Student: A phenylalanine on one of the target's strands faces the binder's first helix. The target is a DUF2442 domain-containing protein from Gammaproteobacteria: MGHFIAERSLLYSQKGSSNRYELNVRINEPRLVNQGEVNFEFSPGTAACKIEFNGLPESLVEEVFGADSIQALSLATNIDPYLKRLQKEYDLYWIDGEPYFEE

The starting design is a 72-residue minibinder: DIRELTALQVISFARAQGAKEGPEGFYKVLDEGLKDLGKSADELKKVIEDAKADDPEEMYEVLREYYLENEN

Predicted starting complex, target first:
């Protein structure tokens, strides 16, 4: 079970299905990127922040980078573009059952 | 152990470098990170230029939208 510092609980269904399942979007604690982690040089202080989409049939983890941990976290909180991509395969709802995106 | 970034992660990383070093830092990471994937940054640079994005935050947002909507 991963470390997370923020969460949004949603519901999803397969296209054409009335069955709804929990989708938990979790933002992990930001961390510094180590110099040897990638094949190119970058400025010290660069941070990474993972976004986990737990509950889907297949695991989905995204990761964003920032100039520092605050910037990485700020970018990670912008989850809607990733959810829009998921909407191609699923219908998404708030936990109260309302559609997540306006149709 | 060196990890291989996805293109979207390269774009996000480019934004991080750009925030510290401006657009030149953005392009440097974009070039180097995509080269690691066997890709040229030329298409993405054209997207930035066509959108007239001139700061790293805007450059990142333009490329993220382009990639998430058009690159499957």
């Amino acid at each position: 079970m991963g470390h997370f510092i923020a969460e949004r609980s949603l519901l999803y269904s397969q296209k054409g299905s009335s069955n709804r399942y929990e989708l938990n979007v979790r933002i992990n604690e930001p961390r510094l990127v180590n110099q040897g982690e990638v094949n190119f040089e970058f400025s010290p202080g660069t941070a990474a922040c993972k976004i986990e989409f737990n509950g889907l049939p297949e695991s989905l983890v995204e990761e964003v980078f920032g100039a520092d941990s605050i910037q990485a976290l700020s970018l990670a909180t912008n989850i809607d573009p990733y959810l829009k991509r998921l909407q191609k395969e699923y219908d998404l709802y708030w936990i109260d059952g309302e559609p997540y995106f306006e149709e | 152990d060196i990890r291989e970034l996805t293109a979207l992660q390269v774009i996000s990383f480019a934004r991080a470098q750009g925030a510290k070093e401006g657009p030149e830092g953005f392009y440097k990471v974009l070039d180097e990170g995509l080269k690691d994937l066997g890709k040229s940054a030329d298409e993405l640079k054209k997207v930035i230029e066509d959108a007239k994005a001139d700061d790293p935050e805007e450059m990142y947002e333009v490329l993220r939208e382009y990639y998430l909507e058009n690159e499957n």

Tutor: That residue is the target's Phe65, and its Phe40 lies on a loop in the same site. Every structure and outcome here is computed, not measured.

Student: Might methionine in place of the binder's Phe13, with aspartate in place of its Glu65, be expected to bind more poorly?

Tutor: No, it should bind far better, and it becomes the baseline. Met13, on the first helix, keeps the target's Phe40, Phe42 and Phe65 but gives up Val33, Val38 and Thr46. Asp65 only grazes the target's Pro81. A flexible chain may fit among those rings better, though either edit could be responsible.

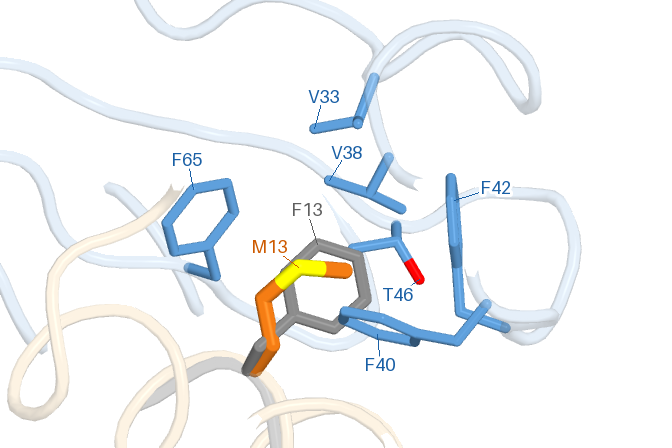
Methionine in place of Phe13 near target Phe40, Phe42 and Phe65, with the old side chain gray, the new orange and the target blue. Only one of the repeated predictions is pictured each time, with dashes for its possible hydrogen bonds; the text follows the consensus of the predictions, so the two can differ.

Student: What do alanine in place of Ile2 and asparagine in place of Arg15 do?

Tutor: They strengthen predicted binding, and both carry forward. Ala2, in the opening loop, keeps the target's Val38 but loses Asn39, while position 15 remains marginal. The binder's Leu5 regains target Phe65 and Met13 reaches Thr46, perhaps reflecting better seating.

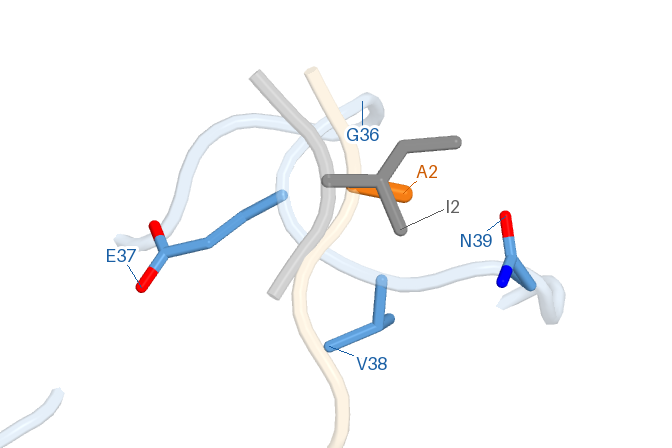
Alanine in place of Ile2, beside target Val38 and Asn39.

Student: Do phenylalanine in place of Arg3 and leucine in place of Ala16 reduce affinity?

Tutor: Yes, predicted affinity falls sharply, and no reliable pose emerges. In the baseline, Arg3 forms salt bridges with the target's Glu37 and Glu63, and Ala16 sits against Phe65 and Gly66. Lost charge or crowding could be to blame.

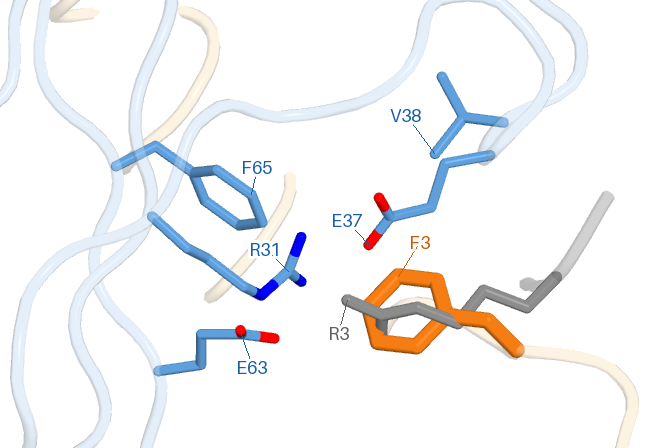
Phenylalanine in place of Arg3, laid onto the earlier pose, near target Glu37 and Glu63.

Student: A basic question: what do alanine in place of Met13 and serine in place of Arg64 do to affinity?

Tutor: They reduce it greatly in the prediction. Ala13 no longer reaches the target's Phe42 or Thr46, and Ser64, on the fourth helix, leaves Pro81. Both shortenings plausibly sacrifice useful packing.

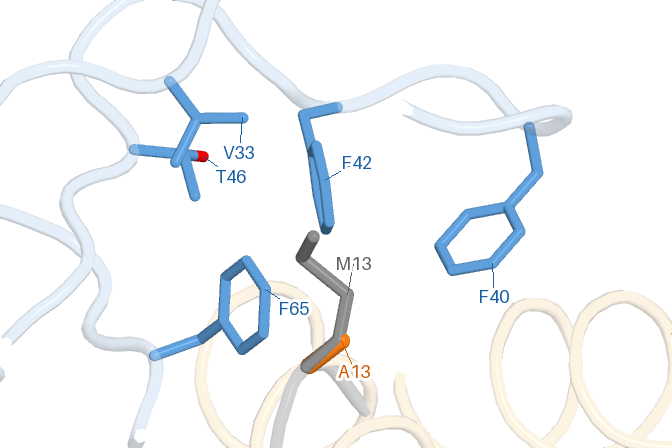
Alanine in place of Met13, with target Phe40, Phe42, Thr46 and Phe65.

Student: Can aspartate in place of Ser12, with proline in place of Gly33, be regarded as beneficial?

Tutor: No, the pair is predicted to be very detrimental. Asp12 keeps the hydrogen bond to the target's Phe65 backbone, and Pro33 meets Phe40. However, aspartate brings negative charge near the target's Glu63, and proline may strain the binder's second helix.

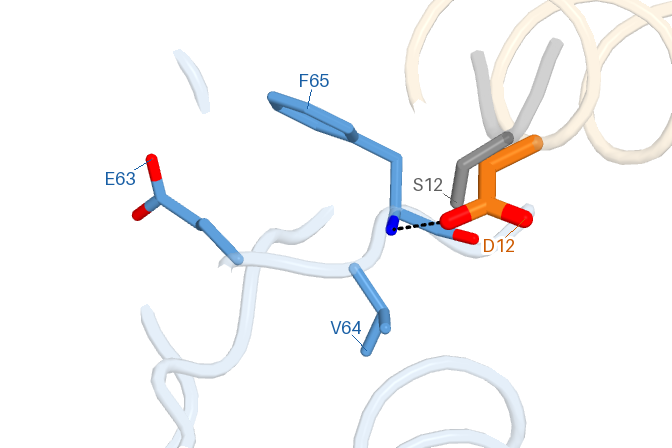
Aspartate in place of Ser12, beside target Glu63, Val64 and Phe65.

Student: With valine in place of Ala2 and asparagine in place of Glu21, is binding stronger or weaker?

Tutor: Neither; it is predicted to be about equal, so the baseline stays. Val2 adds contact with the target's Asn39, and Asn21 hydrogen-bonds to Ser43. Extra contacts need not bring a gain.

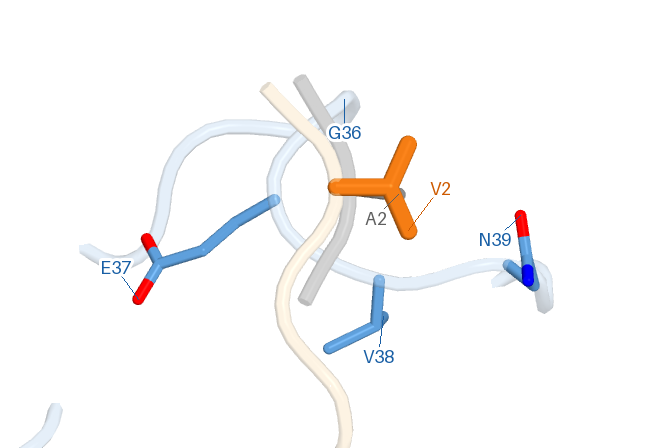
Valine in place of Ala2, near target Val38 and Asn39.

Student: Might phenylalanine in place of Leu5, with methionine in place of Ala16, bind more poorly?

Tutor: Yes, much poorer binding is expected. Phe5 trades the target's Phe40 for Glu37. Met16 spreads onto Phe40 and Thr46, while Met13 loses Thr46, suggesting that the larger residue crowds its neighbor.

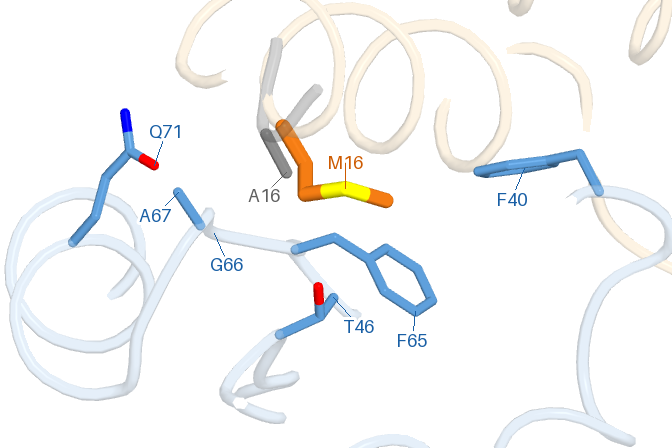
Methionine in place of Ala16, among target Phe40, Thr46, Phe65 and Gly66.

Student: What do glutamine in place of Ala2 and tyrosine in place of Arg3 do?

Tutor: They weaken modelled binding. Gln2 hydrogen-bonds to the target's Asn39, but Tyr3 loses the salt bridges and the backbone bond to Glu37. A neutral ring probably suits that acidic patch poorly.

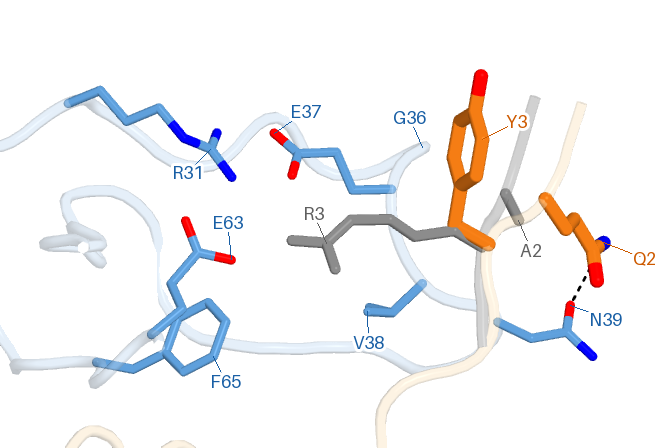
Tyrosine in place of Arg3 and glutamine in place of Ala2, near target Glu37, Asn39 and Glu63.

Student: Do isoleucine in place of Met13 and tyrosine in place of Asn70 reduce affinity?

Tutor: Yes, predicted affinity decreases. Ile13 keeps the target's phenylalanines but misses Thr46, and Tyr70 finds no lasting partner where asparagine brushed target Lys88. A branched chain may fit position 13 less well.

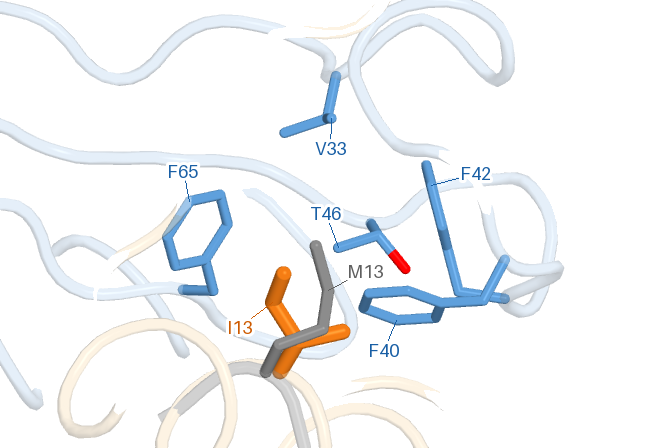
Isoleucine in place of Met13, with target Phe40, Phe42, Thr46 and Phe65.

Student: What happens to affinity with isoleucine in place of Glu21 and glutamate in place of Leu68?

Tutor: It is predicted to drop steeply. Ile21 hardly meets the target. Leu68, on the fourth helix, rests on the target's Pro81, Tyr82 and Arg85; glutamate abandons them for a salt bridge with Lys84, probably a poor exchange for nonpolar packing.

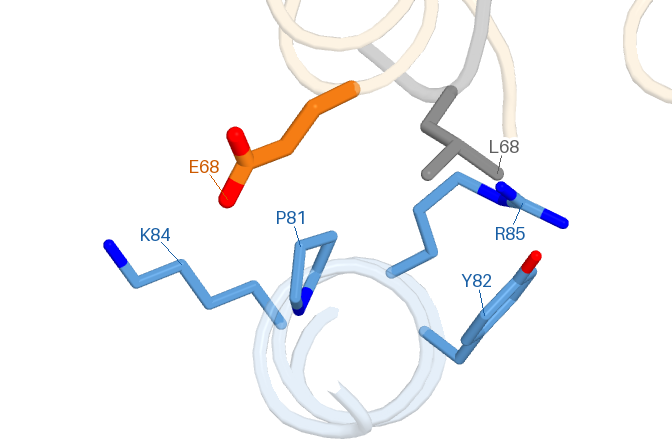
Glutamate in place of Leu68, near target Pro81, Tyr82, Lys84 and Arg85.

Student: Are arginine in place of Gln9 and tyrosine in place of Leu68 beneficial?

Tutor: No, they look highly detrimental in the prediction. Tyr68 keeps leucine's partners, and Arg9 gains a salt bridge with the target's Glu63. But the binder's Ala2 loses target Val38, and Arg3 loses its backbone bond to Glu37, so the opening loop may be displaced.

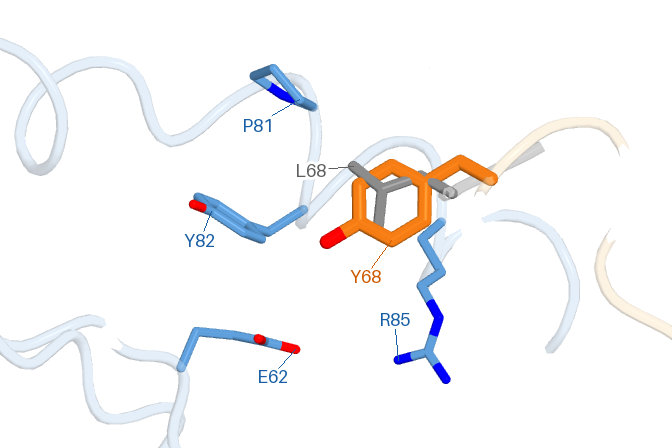
Tyrosine in place of Leu68, beside target Pro81, Tyr82 and Arg85.

Student: Stronger or weaker with isoleucine in place of Gly25 and leucine in place of Lys39?

Tutor: Stronger, as predicted, and this becomes the baseline. Neither position holds the target before or after, so the effect is presumably indirect; replacing glycine may steady the second helix. The binder's Arg3 gains a backbone bond to target Asn39 and now lies against Val38.

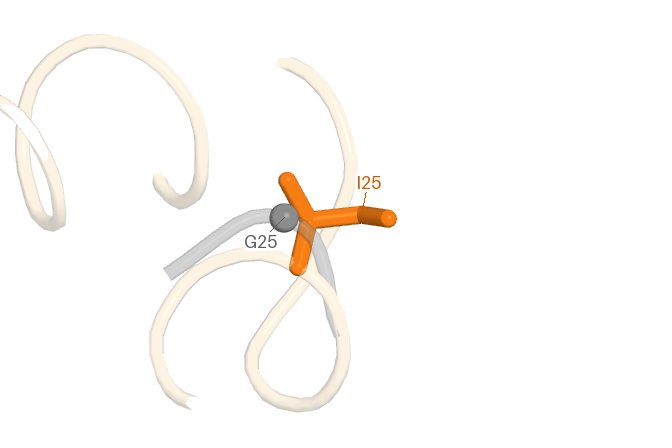
Isoleucine in place of Gly25, with no target residue close enough to draw.

Student: Might aspartate in place of Ser12, now with histidine in place of Glu61, bind more poorly?

Tutor: Yes, it should bind far more poorly. Asp12 preserves serine's contacts with the target's Val64 and Phe65, and His61 loses only a faint touch on Leu75. Both Asp12 candidates fare badly, which suggests the charge is unwelcome, though neither isolates it.

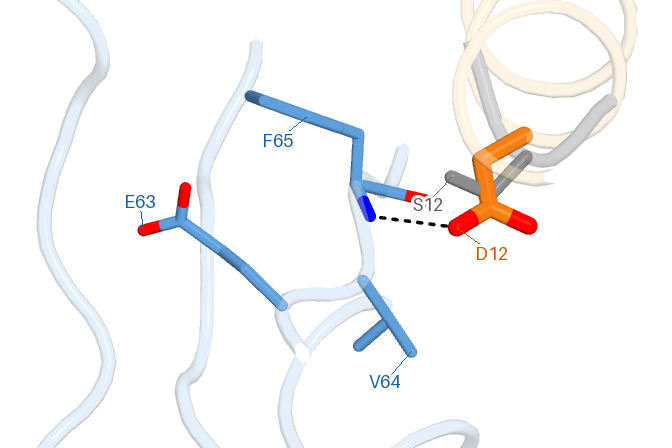
Aspartate in place of Ser12, near target Glu63, Val64 and Phe65.

Student: What do glutamine in place of Arg3 and asparagine in place of Leu5 do?

Tutor: They weaken predicted binding. Gln3 loses the salt bridge to the target's Glu63 and the backbone bonds to Glu37 and Asn39. Asn5 bonds to the Asn39 backbone but leaves Val38 and Phe65, a greasy surface that likely prefers leucine.

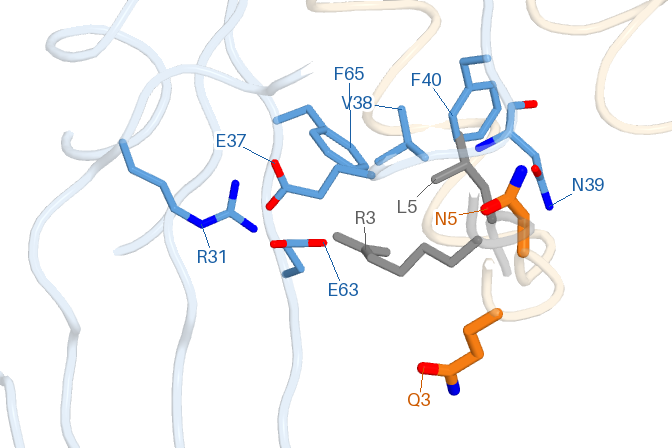
Glutamine in place of Arg3 and asparagine in place of Leu5, near target Val38, Asn39, Glu63 and Phe65.

Student: Do methionine in place of Ala16 and phenylalanine in place of Leu68 reduce affinity?

Tutor: Yes, a large decrease is predicted. Phe68 keeps leucine's contacts, but Met16 slips off the target's Phe65 toward Phe42, Thr46 and Ala67, and Met13 again loses Thr46. Every enlargement of Ala16 fares badly, always alongside another edit, so crowding remains an inference.

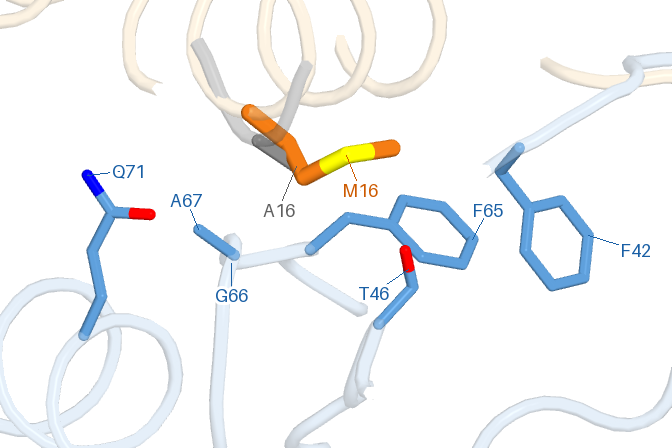
Methionine in place of Ala16, among target Phe42, Thr46, Gly66 and Ala67.

Student: What do isoleucine in place of Val29 and aspartate in place of Leu39 do to affinity?

Tutor: They lower it in the prediction. Ile29 meets the target's Phe40 as valine does, and Asp39 stays off the interface. The binder's Asn15 loses target Gln71 and its Glu57 loses Leu75, but these contacts leave the cause unclear.

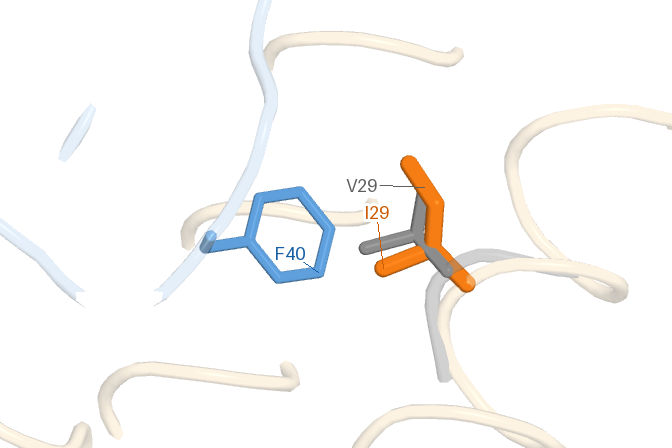
Isoleucine in place of Val29, beside target Phe40.

Student: Which design is best overall?

Tutor: The baseline carrying Ala2, Met13, Asn15, Ile25, Leu39 and Asp65, which is predicted to bind far better than the start: DARELTALQVISMANAQGAKEGPEIFYKVLDEGLKDLGLSADELKKVIEDAKADDPEEMYEVLRDYYLENEN

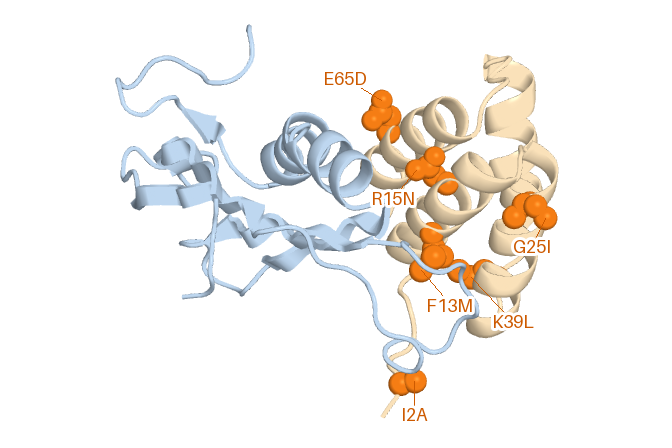
The final complex, target pale blue and binder pale orange, with side chains that differ from the start as orange spheres.

Student: What does this target want from a binder?

Tutor: The predictions favor nonpolar packing around the target's Phe40 and Phe65, with leucine at binder position 5, flexible methionine at 13 and small alanine at 16. They favor neutral Ser12 against the Phe65 backbone, Arg3 beside the target's Glu63, and Leu68 on its Pro81, Tyr82 and Arg85.

They disfavor bulk at binder position 16, negative charge at 12, losing arginine at 3, shortening or branching at 13, and acidic or aromatic residues at 68. Since the edits come in pairs, each single-position preference is an inference.